User: The target is small ribosomal subunit protein uS2 from bacteria: MTPIAVKDLLEAGVHFGHQTKRWNPKMKPYIFGERNGIYIIDLGKTARLFRDAEQFVMQLAAEGRTLLFVGTKRQAQEAIAEEAARCGMFHVNQRWLGGLLTNFTTIQRSLARLRDLEAMETDGRYDMLSKKEIARLEKEKRKLQKNLDGIRHMERLPDAVFIVDTKHEQIAVDEARKLKIPVIGIVDTNCDPDQVNFAVPGNDDALRAIRLFASRIADAVLAGRGVRESAQAETPVAVGPDGEAVGKSGEPLRAQQRPAPAARAAAPKSEPATPASV

The starting design is a 66-residue minibinder: MSEEDEREAFELLKAMLEDPTFEKFAAAREEFLEKVDRGEYTEEERSEQFSEIIRRVVEEFRESRR

Predicted complex (target, then binder):
């Protein structure tokens, strides 16, 4: 991946501090200057710190590990969902359910409930219910779909989280910290940068800034997956003394990884090490 | 080199702070905050308006450097 350019950060408005005049003094090392109560973020530091975050994400994806994209503020919701889906990772963009990480067993039960509600529509159980009961179940189903769509196929805790606006998403930050799950956080001038493992100083209100960060993180995921798939595709199978090279199962190998909805590419693939061969 | 990137960032941010478009941003932001305090925006409108202020000033800054 090419390093993020300072010019691109400036054109996205990354350098303008948070819309409120309140700032967190811990952000002082990341501030270029202040004029008229407006804090300007040092884009040189943003570029360096974001390159570190991109490298971490690329490595994480190359190891077959998973990333959860988090952003529930209105201007982040679309970018978070779209970019997570584009790179085959998970997202939370509607509402952060308390305990999503720290009480993951309860989330798994909610996902099971959602699957059961979806099955009721096709397995004949609606035939036994009144119109009022069906309406109630459909309302519950839509609420669960809305809140859980981005983690529907997240069968285990994510290996890292990417968070837009760590103050707005304080609950998610606190849960990840408690579980020692690495956090990549876009921190505006009102955020606490010490609460995250990869603090990326930047505007968290402008649509262009949010989209730039989210799309670059998704690109890092895709780059890392490309490295993993290339390494796996290079392992030939040698069998017997002469010319009997076939696939391990005799079935066609999957030719390529597709950009997929989070539902399809949600689970990381764990493949056994292929023995060295000729 | 990272030194060239840091120099570029410094020069761009210095130019932005010294450009007349910064004063336009400051005025637009202050007017925006007054409207927020008066309750003139829904949550949706508040977010959209601030994003638009940023977009406009960045565009004007680009044009002023031609």
């Amino acid at each position: 991946m090419t390093p993020i350019a300072v010019k691109d950060l400036l054109e996205a408005g990354v350098h303008f501090g948070h819309q409120t005049k309140r700032w967190n003094p811990k952000m002082k090392p990341y501030i270029f200057g202040e004029r008229n109560g407006i804090y300007i973020i040092d884009l040189g530091k943003t570029a360096r710190l974001f390159r570190d975050a991109e490298q971490f994400v690329m490595q994480l994806a190359a190891e077959g590990r998973t990333l959860l994209f988090v952003g529930t503020k209105r201007q982040a919701q679309e970018a978070i969902a779209e970019e997570a889906a584009r790179c085959g990772m998970f997202h939370v963009n509607q509402r952060w359910l308390g305990g999503l990480l720290t009480n993951f067993t309860t989330i798994q039960r909610s996902l099971a409930r959602l699957r059961d509600l979806e099955a009721m529509e096709t397995d004949g159980r609606y035939d036994m219910l009144s119109k009022k009961e069906i309406a109630r179940l459909e309302k519950e189903k839509r609420k669960l779909q809305k809140n859980l769509d981005g983690i529907r196929h997240m069968e285990r805790l994510p290996d890292a989280v990417f968070i837009v606006d760590t103050k707005h998403e304080q609950i998610a930050v606190d849960e990840a910290r408690k579980l020692k799950i690495p956090v990549i956080g876009i921190v505006d001038t009102n955020c606490d940068p010490d609460q995250v493992n990869f603090a990326v100083p930047g505007n968290d209100d402008a649509l262009r800034a949010i989209r730039l960060f989210a799309s670059r993180i998704a690109d890092a995921v895709l780059a890392g997956r490309g490295v993993r798939e290339s390494a796996q595709a290079e392992t030939p199978v040698a069998v017997g003394p002469d010319g009997e090279a076939v696939g391990k199962s005799g079935e066609p190998l999957r030719a390529q990884q597709r950009p997929a909805p989070a539902a399809r590419a949600a689970a990381p693939k764990s493949e056994p090490a292929t023995p060295a061969s000729v | 080199m990272s030194e060239e990137d840091e120099r570029e960032a410094f020069e761009l941010l210095k130019a932005m702070l010294e450009d007349p478009t910064f004063e336009k941003f400051a005025a637009a932001r202050e007017e925006f905050l007054e409207k927020v305090d008066r309750g003139e925006y829904t949550e949706e409108e508040r977010s959209e308006q601030f994003s638009e202020i940023i977009r406009r000033v960045v565009e004007e800054f680009r044009e002023s450097r031609r």

Where does it sit?

Advisor: Its three helices cover a patch around the target's Phe16, Phe32, Ile38 and Ile40, reaching out to Leu10, Gln19, Arg74 and the stretch from Asp205 to Arg208. All structures and binding changes here are computed, and none is confirmed by measurement. Each trial is compared with the parent sequence, meaning the best design so far.

User: For the binder replacement F22N, which way does binding move?

Advisor: Sharply downward, by prediction, and no reliable pose emerges. Phe22 on helix 2 lies against the target's Arg35 and Ile38. A small, polar asparagine probably cannot cover that surface as the ring does.

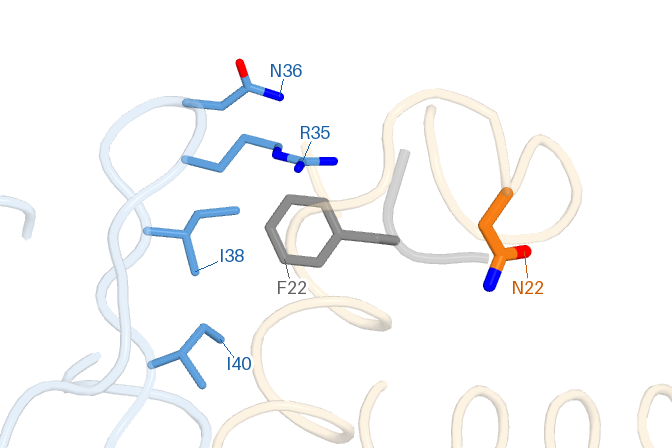
F22N laid onto the parent's pose near target Arg35 and Ile38, with the old side chain gray, the new one orange and target residues blue. Here and below, any dashes link polar atoms that lie close in one sampled model; a bond that most other predictions lack is treated as absent in the text.

User: What is the verdict on R29N+S47Y+I54L: help, hindrance or neither?

Advisor: A predicted hindrance. Arg29 hydrogen-bonds to the target backbone at Gln19 and Thr20, whereas the shorter asparagine only grazes target Ile38. Tyr47 rests against target Gln75 without serine's hydrogen bond, and Leu54 keeps target Phe16 but loses Ala206. Any of these could contribute.

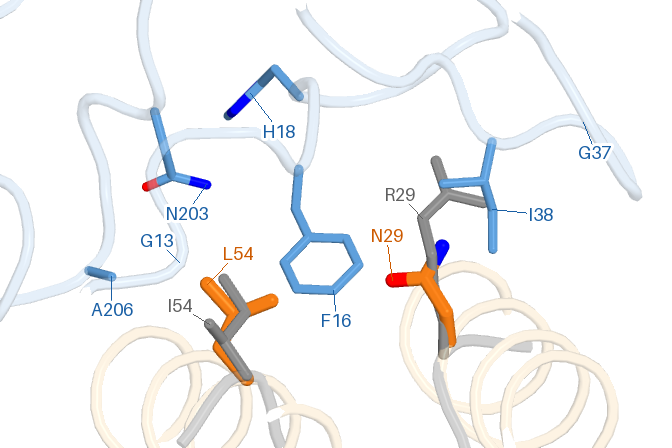
R29N and I54L near target Phe16, Ile38 and Ala206.

User: Does E44D+F61V improve on the parent sequence?

Advisor: No, predicted binding declines steeply, leaving no dependable pose. In the parent, Glu44 forms a salt bridge with target Arg74, and Phe61 covers target Leu10. Both helix 3 side chains shrink, so this trial cannot say which matters.

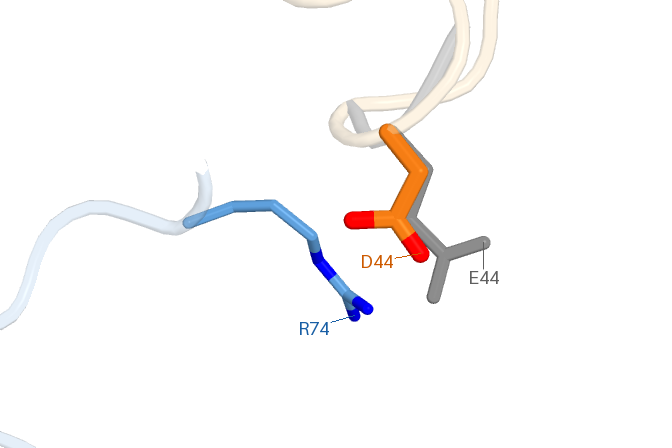
E44D laid onto the parent's pose beside target Arg74.

User: Categorise L33D+S51I: affinity-enhancing, reducing or neutral.

Advisor: Strongly affinity-reducing in the prediction, with the binder's placement uncertain. Leu33 ordinarily touches target Lys21, while Ser51 hydrogen-bonds to the target backbone at Asp205 and Leu207. Isoleucine adds bulk and cannot make those bonds, a plausible cause, though the new aspartate may contribute.

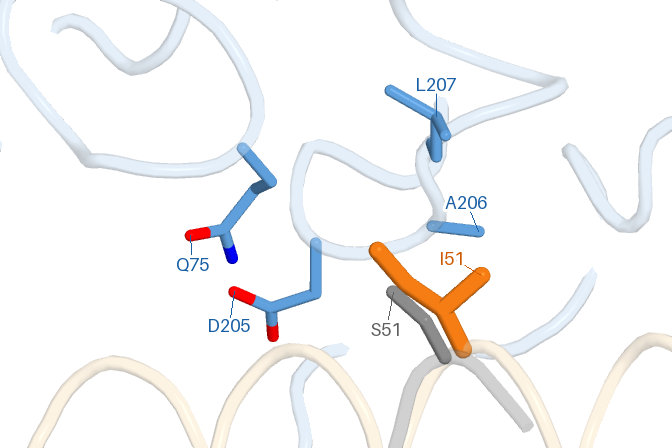
S51I laid onto the parent's pose near target Asp205, Ala206 and Leu207.

User: With R55Q, does the binder hold on any differently?

Advisor: Yes, it is predicted to hold on better. Arg55 on helix 3 puts a positive charge beside the target's Arg208. Glutamine keeps that contact and presumably relieves the repulsion. R55Q joins the parent sequence.

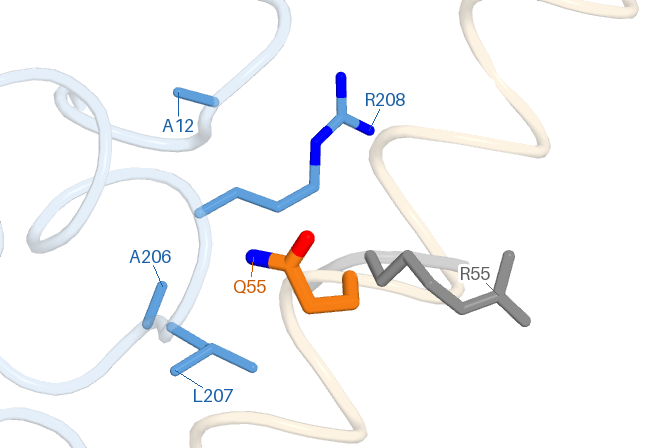
R55Q beside target Leu207 and Arg208.

User: Summarise the binding consequence of I54T.

Advisor: Reduced predicted binding. Ile54 spans the target's Phe16 and Ala206, while threonine reaches only Phe16. A smaller, more polar side chain seems to fill this hydrophobic spot less well.

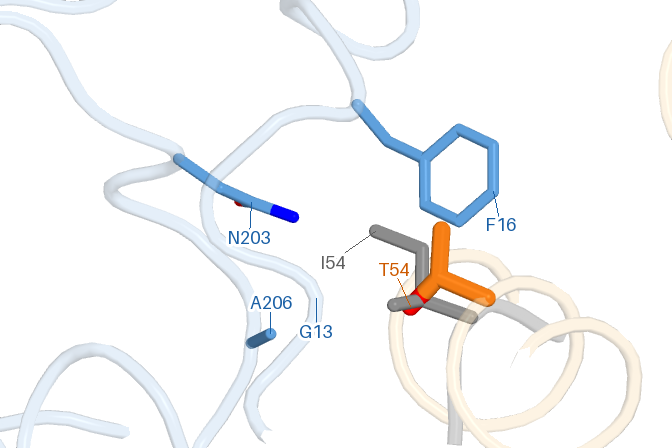
I54T near target Phe16 and Ala206.

User: In which direction does F10Y+L12I+Q55E take binding?

Advisor: Downward, according to the prediction. Tyr10 retains phenylalanine's contact with target Phe32, but Ile12 shifts from target Val6 and Lys7 to Leu10. Glu55 only brushes target Leu207 and Arg208, without the salt bridge its charge might suggest. Their individual effects remain unresolved.

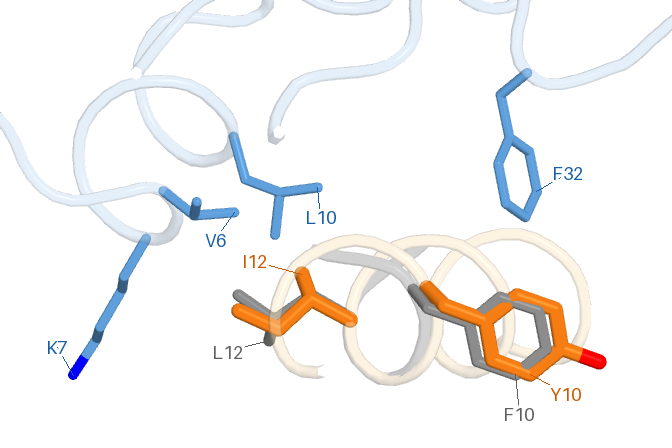
L12I and F10Y near target Val6, Lys7, Leu10 and Phe32.

User: Is Q55D a help, a hindrance or neither?

Advisor: A computed hindrance. Glutamine leans on target Arg208, whereas the shorter aspartate hardly reaches it, and the binder's Glu30 and Leu33 lose target Lys21. Opposite charge alone apparently does not make up for the lost packing.

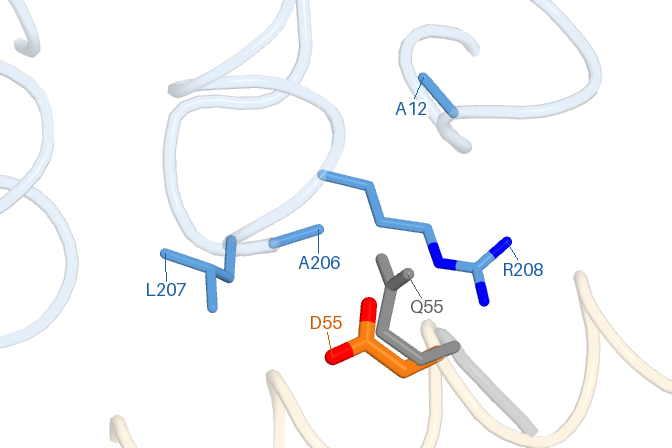
Q55D near target Ala206, Leu207 and Arg208.

User: Has binding improved with F32Q+S51F+I54M?

Advisor: No, it is predicted to fall a long way, and no trustworthy pose remains. The parent has Phe32 against target Gln19, Ser51 bonded to the target backbone, and Ile54 on target Phe16 and Ala206. This second setback involving a bulky residue at 51 suggests limited room there, although neither trial isolates it.

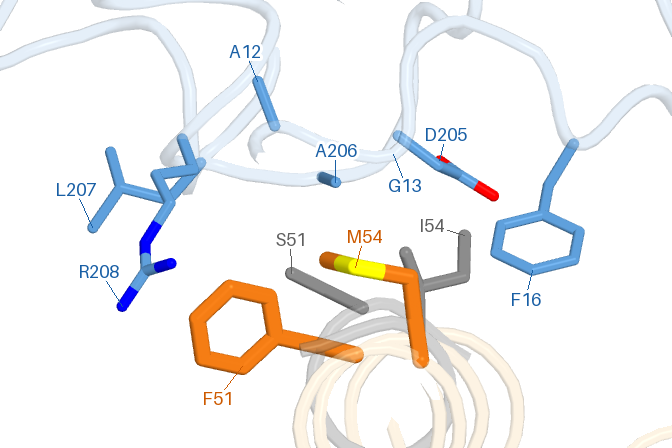
I54M and S51F near target Phe16, Asp205, Ala206 and Leu207.

User: How would you categorise F10L+Q55R for affinity?

Advisor: Markedly affinity-reducing, as modelled. Leu10 still meets target Phe32, though without an aromatic ring. The restored Arg55 makes no stable contact where glutamine touched target Arg208. Renewed repulsion fits the earlier result, but the lost ring may also matter.

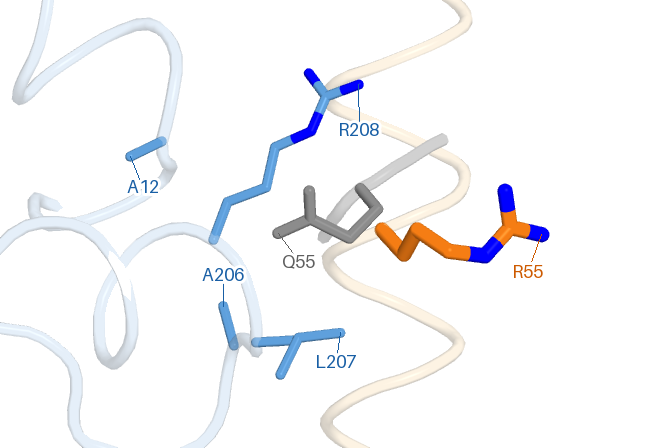
Q55R near target Leu207 and Arg208.

User: Does F50L+I54Q change the binder's hold?

Advisor: Yes, its predicted hold weakens. Phe50 covers the target's His18, Gln19 and Asp205, while leucine retains only Asp205. Gln54 stays on target Phe16 and gains a hydrogen bond to Asn203, but loses Ala206. The new bond seemingly cannot repay the combined loss of packing.

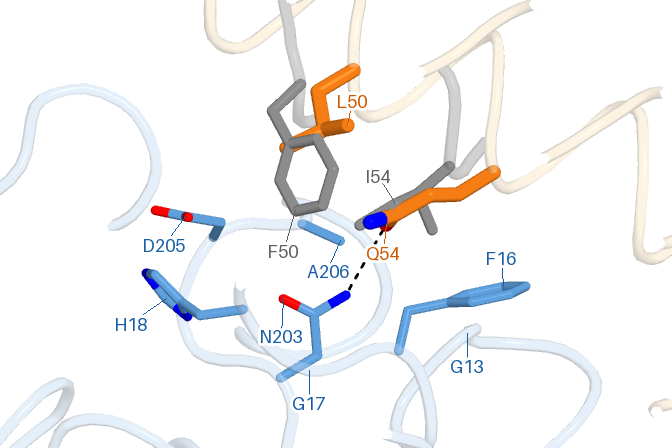
I54Q and F50L near target Phe16, His18, Asn203 and Asp205.

User: Sum up what Q55V does to binding.

Advisor: Binding is predicted to be reduced. Valine touches target Arg208 as glutamine does, but the binder's Ser51 loses its bond to the backbone of target Asp205, and Phe50 leaves target His18. A short, branched residue, less suited to a helix, may unsettle these neighbours.

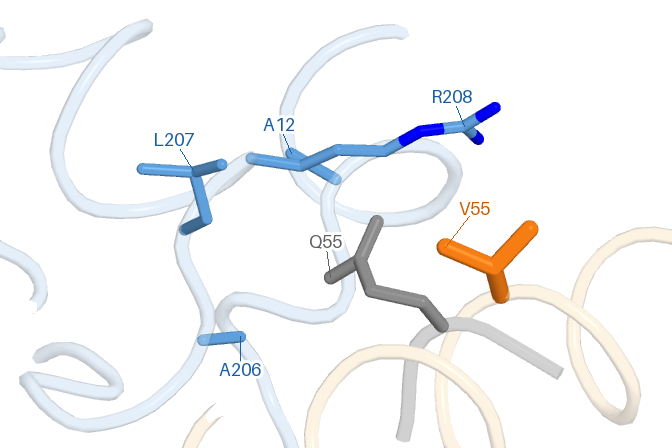
Q55V beside target Leu207 and Arg208.

User: Which way does binding go with L17Y+E48R?

Advisor: Far downward, in the prediction. At the end of helix 1, Tyr17 gives up leucine's contact with target Phe32 while picking up Gly33, Glu34 and Arg35, including a hydrogen bond to the Glu34 backbone. Arg48 loses glutamate's salt bridge to target Arg74 and finds no lasting partner. Reversing the charge there is a likely cost, but tyrosine could share responsibility.

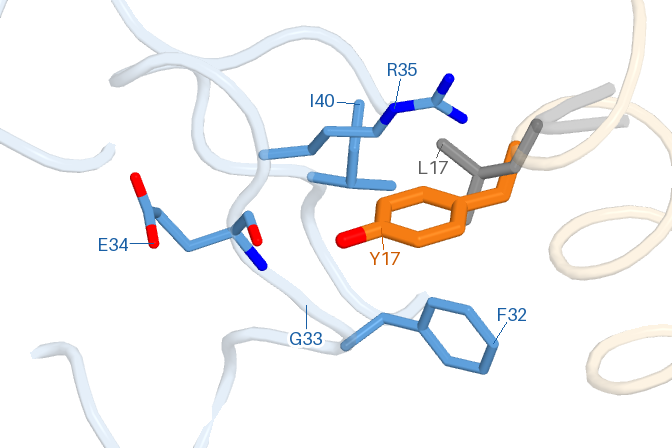
L17Y near target Phe32, Glu34, Arg35 and Ile40.

User: Your verdict on L13N+V57A: does it help, hinder or do neither?

Advisor: A predicted help. Leu13 on helix 1 sits among the target's His15, Phe32, Ile40 and Leu43. Asparagine keeps Phe32 and Leu43 and hydrogen-bonds to the backbone of Ile41 and Leu43, so its amide finds partners in a largely hydrophobic area. Ala57 settles against target Phe16, which valine only skims. Either could drive the gain, and both enter the parent sequence.

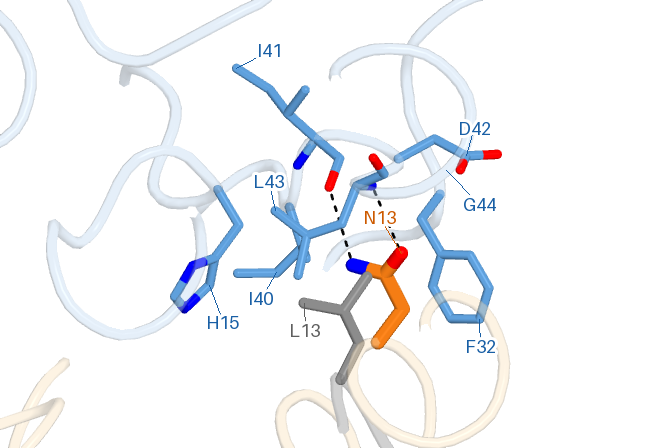
L13N near target Phe32, Ile41 and Leu43.

User: Is binding any better with F25E?

Advisor: No, the prediction shows a large decline. Phe25 on helix 2 bridges the target's Phe16 and Ile38, and glutamate keeps only Phe16. Placing a charge against these hydrophobic residues while removing the ring is probably costly.

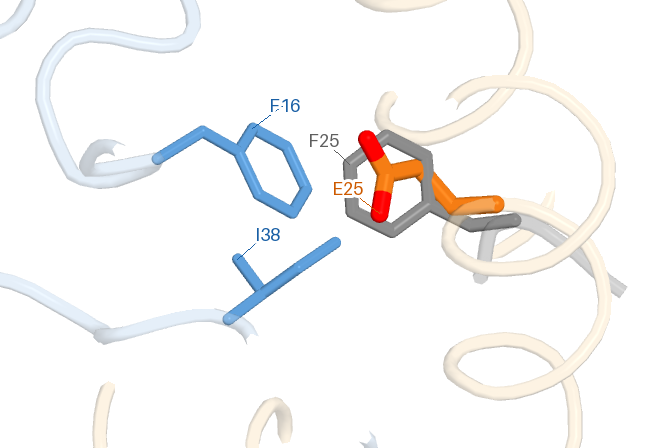
F25E beside target Phe16 and Ile38.

User: Is L33G affinity-enhancing, reducing or neutral?

Advisor: Roughly affinity-neutral, as computed. In this parent, Leu33 touches target Gln19, while glycine has no persistent contact. That leucine appears to contribute little, which turns suspicion toward S51I in the earlier pair, though aspartate need not behave like glycine. The parent sequence keeps Leu33.

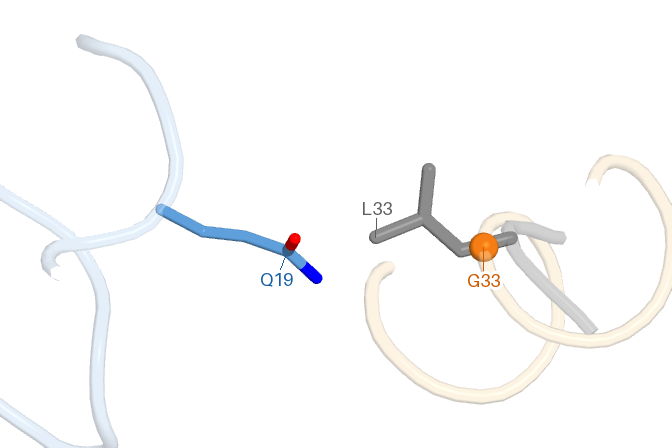
L33G near target Gln19.

User: With E44D+R46S+F50Y, does the binder hold on differently?

Advisor: Yes, it is expected to hold on better. Phe50 touches only target Asp205 in this parent, whereas tyrosine also covers His18 and Gln19 and hydrogen-bonds to the Gly17 backbone. Ser46 bonds to target Gln19, where arginine had no steady partner. Asp44 still touches target Arg74 but loses the salt bridge. The new bonds plausibly explain the gain, though no replacement is isolated, and all three are kept. Since E44D is tolerated here, F61V becomes the likelier cause of that earlier decline.

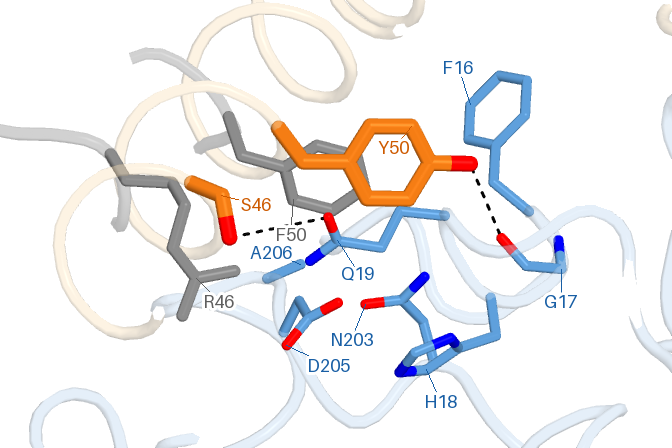
F50Y and R46S near target Gly17, His18, Gln19 and Asp205.

User: Which design is best overall?

Advisor: The one carrying L13N+E44D+R46S+F50Y+R55Q+V57A. It is predicted to bind far better than the start, with a confidently modelled interface.

Its sequence is: MSEEDEREAFELNKAMLEDPTFEKFAAAREEFLEKVDRGEYTEDESSEQYSEIIQRAVEEFRESRR

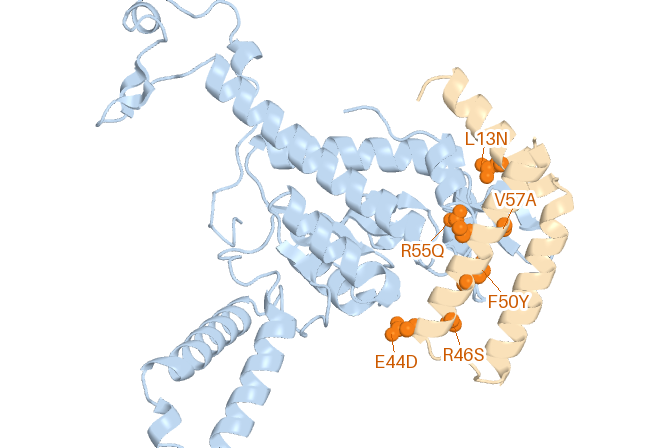
The final complex, with the target pale blue, the binder pale orange and side chains that differ from the start as orange spheres.

User: What does this target want from a binder?

Advisor: The predictions favor a hydrophobic centre. The clearest evidence, from single replacements, supports the binder's Phe22 against target Arg35 and Ile38, Phe25 across Phe16 and Ile38, and Ile54 between Phe16 and Ala206. Combined trials also suggest keeping Phe10 and Leu17 on target Phe32, and Phe61 on target Leu10.

Around that centre, they favor polar groups that reach the target's backbone: the binder's Asn13, Arg29, Tyr50 and a small Ser51, all judged alongside other changes. Ser46 beside target Gln19 and Ala57 on target Phe16 also accompany gains.

Near the target's arginines, they favor an acidic residue at binder position 48 facing Arg74, and a neutral glutamine at 55 facing Arg208. That glutamine outperforms arginine, aspartate and valine, and forms a hydrogen bond in the final model.

They argue against small polar or charged residues at binder positions 22 and 25, threonine at 54, positive charge facing those arginines and, more tentatively, bulk at 51. Position 33 appears able to lose its side chain at little cost.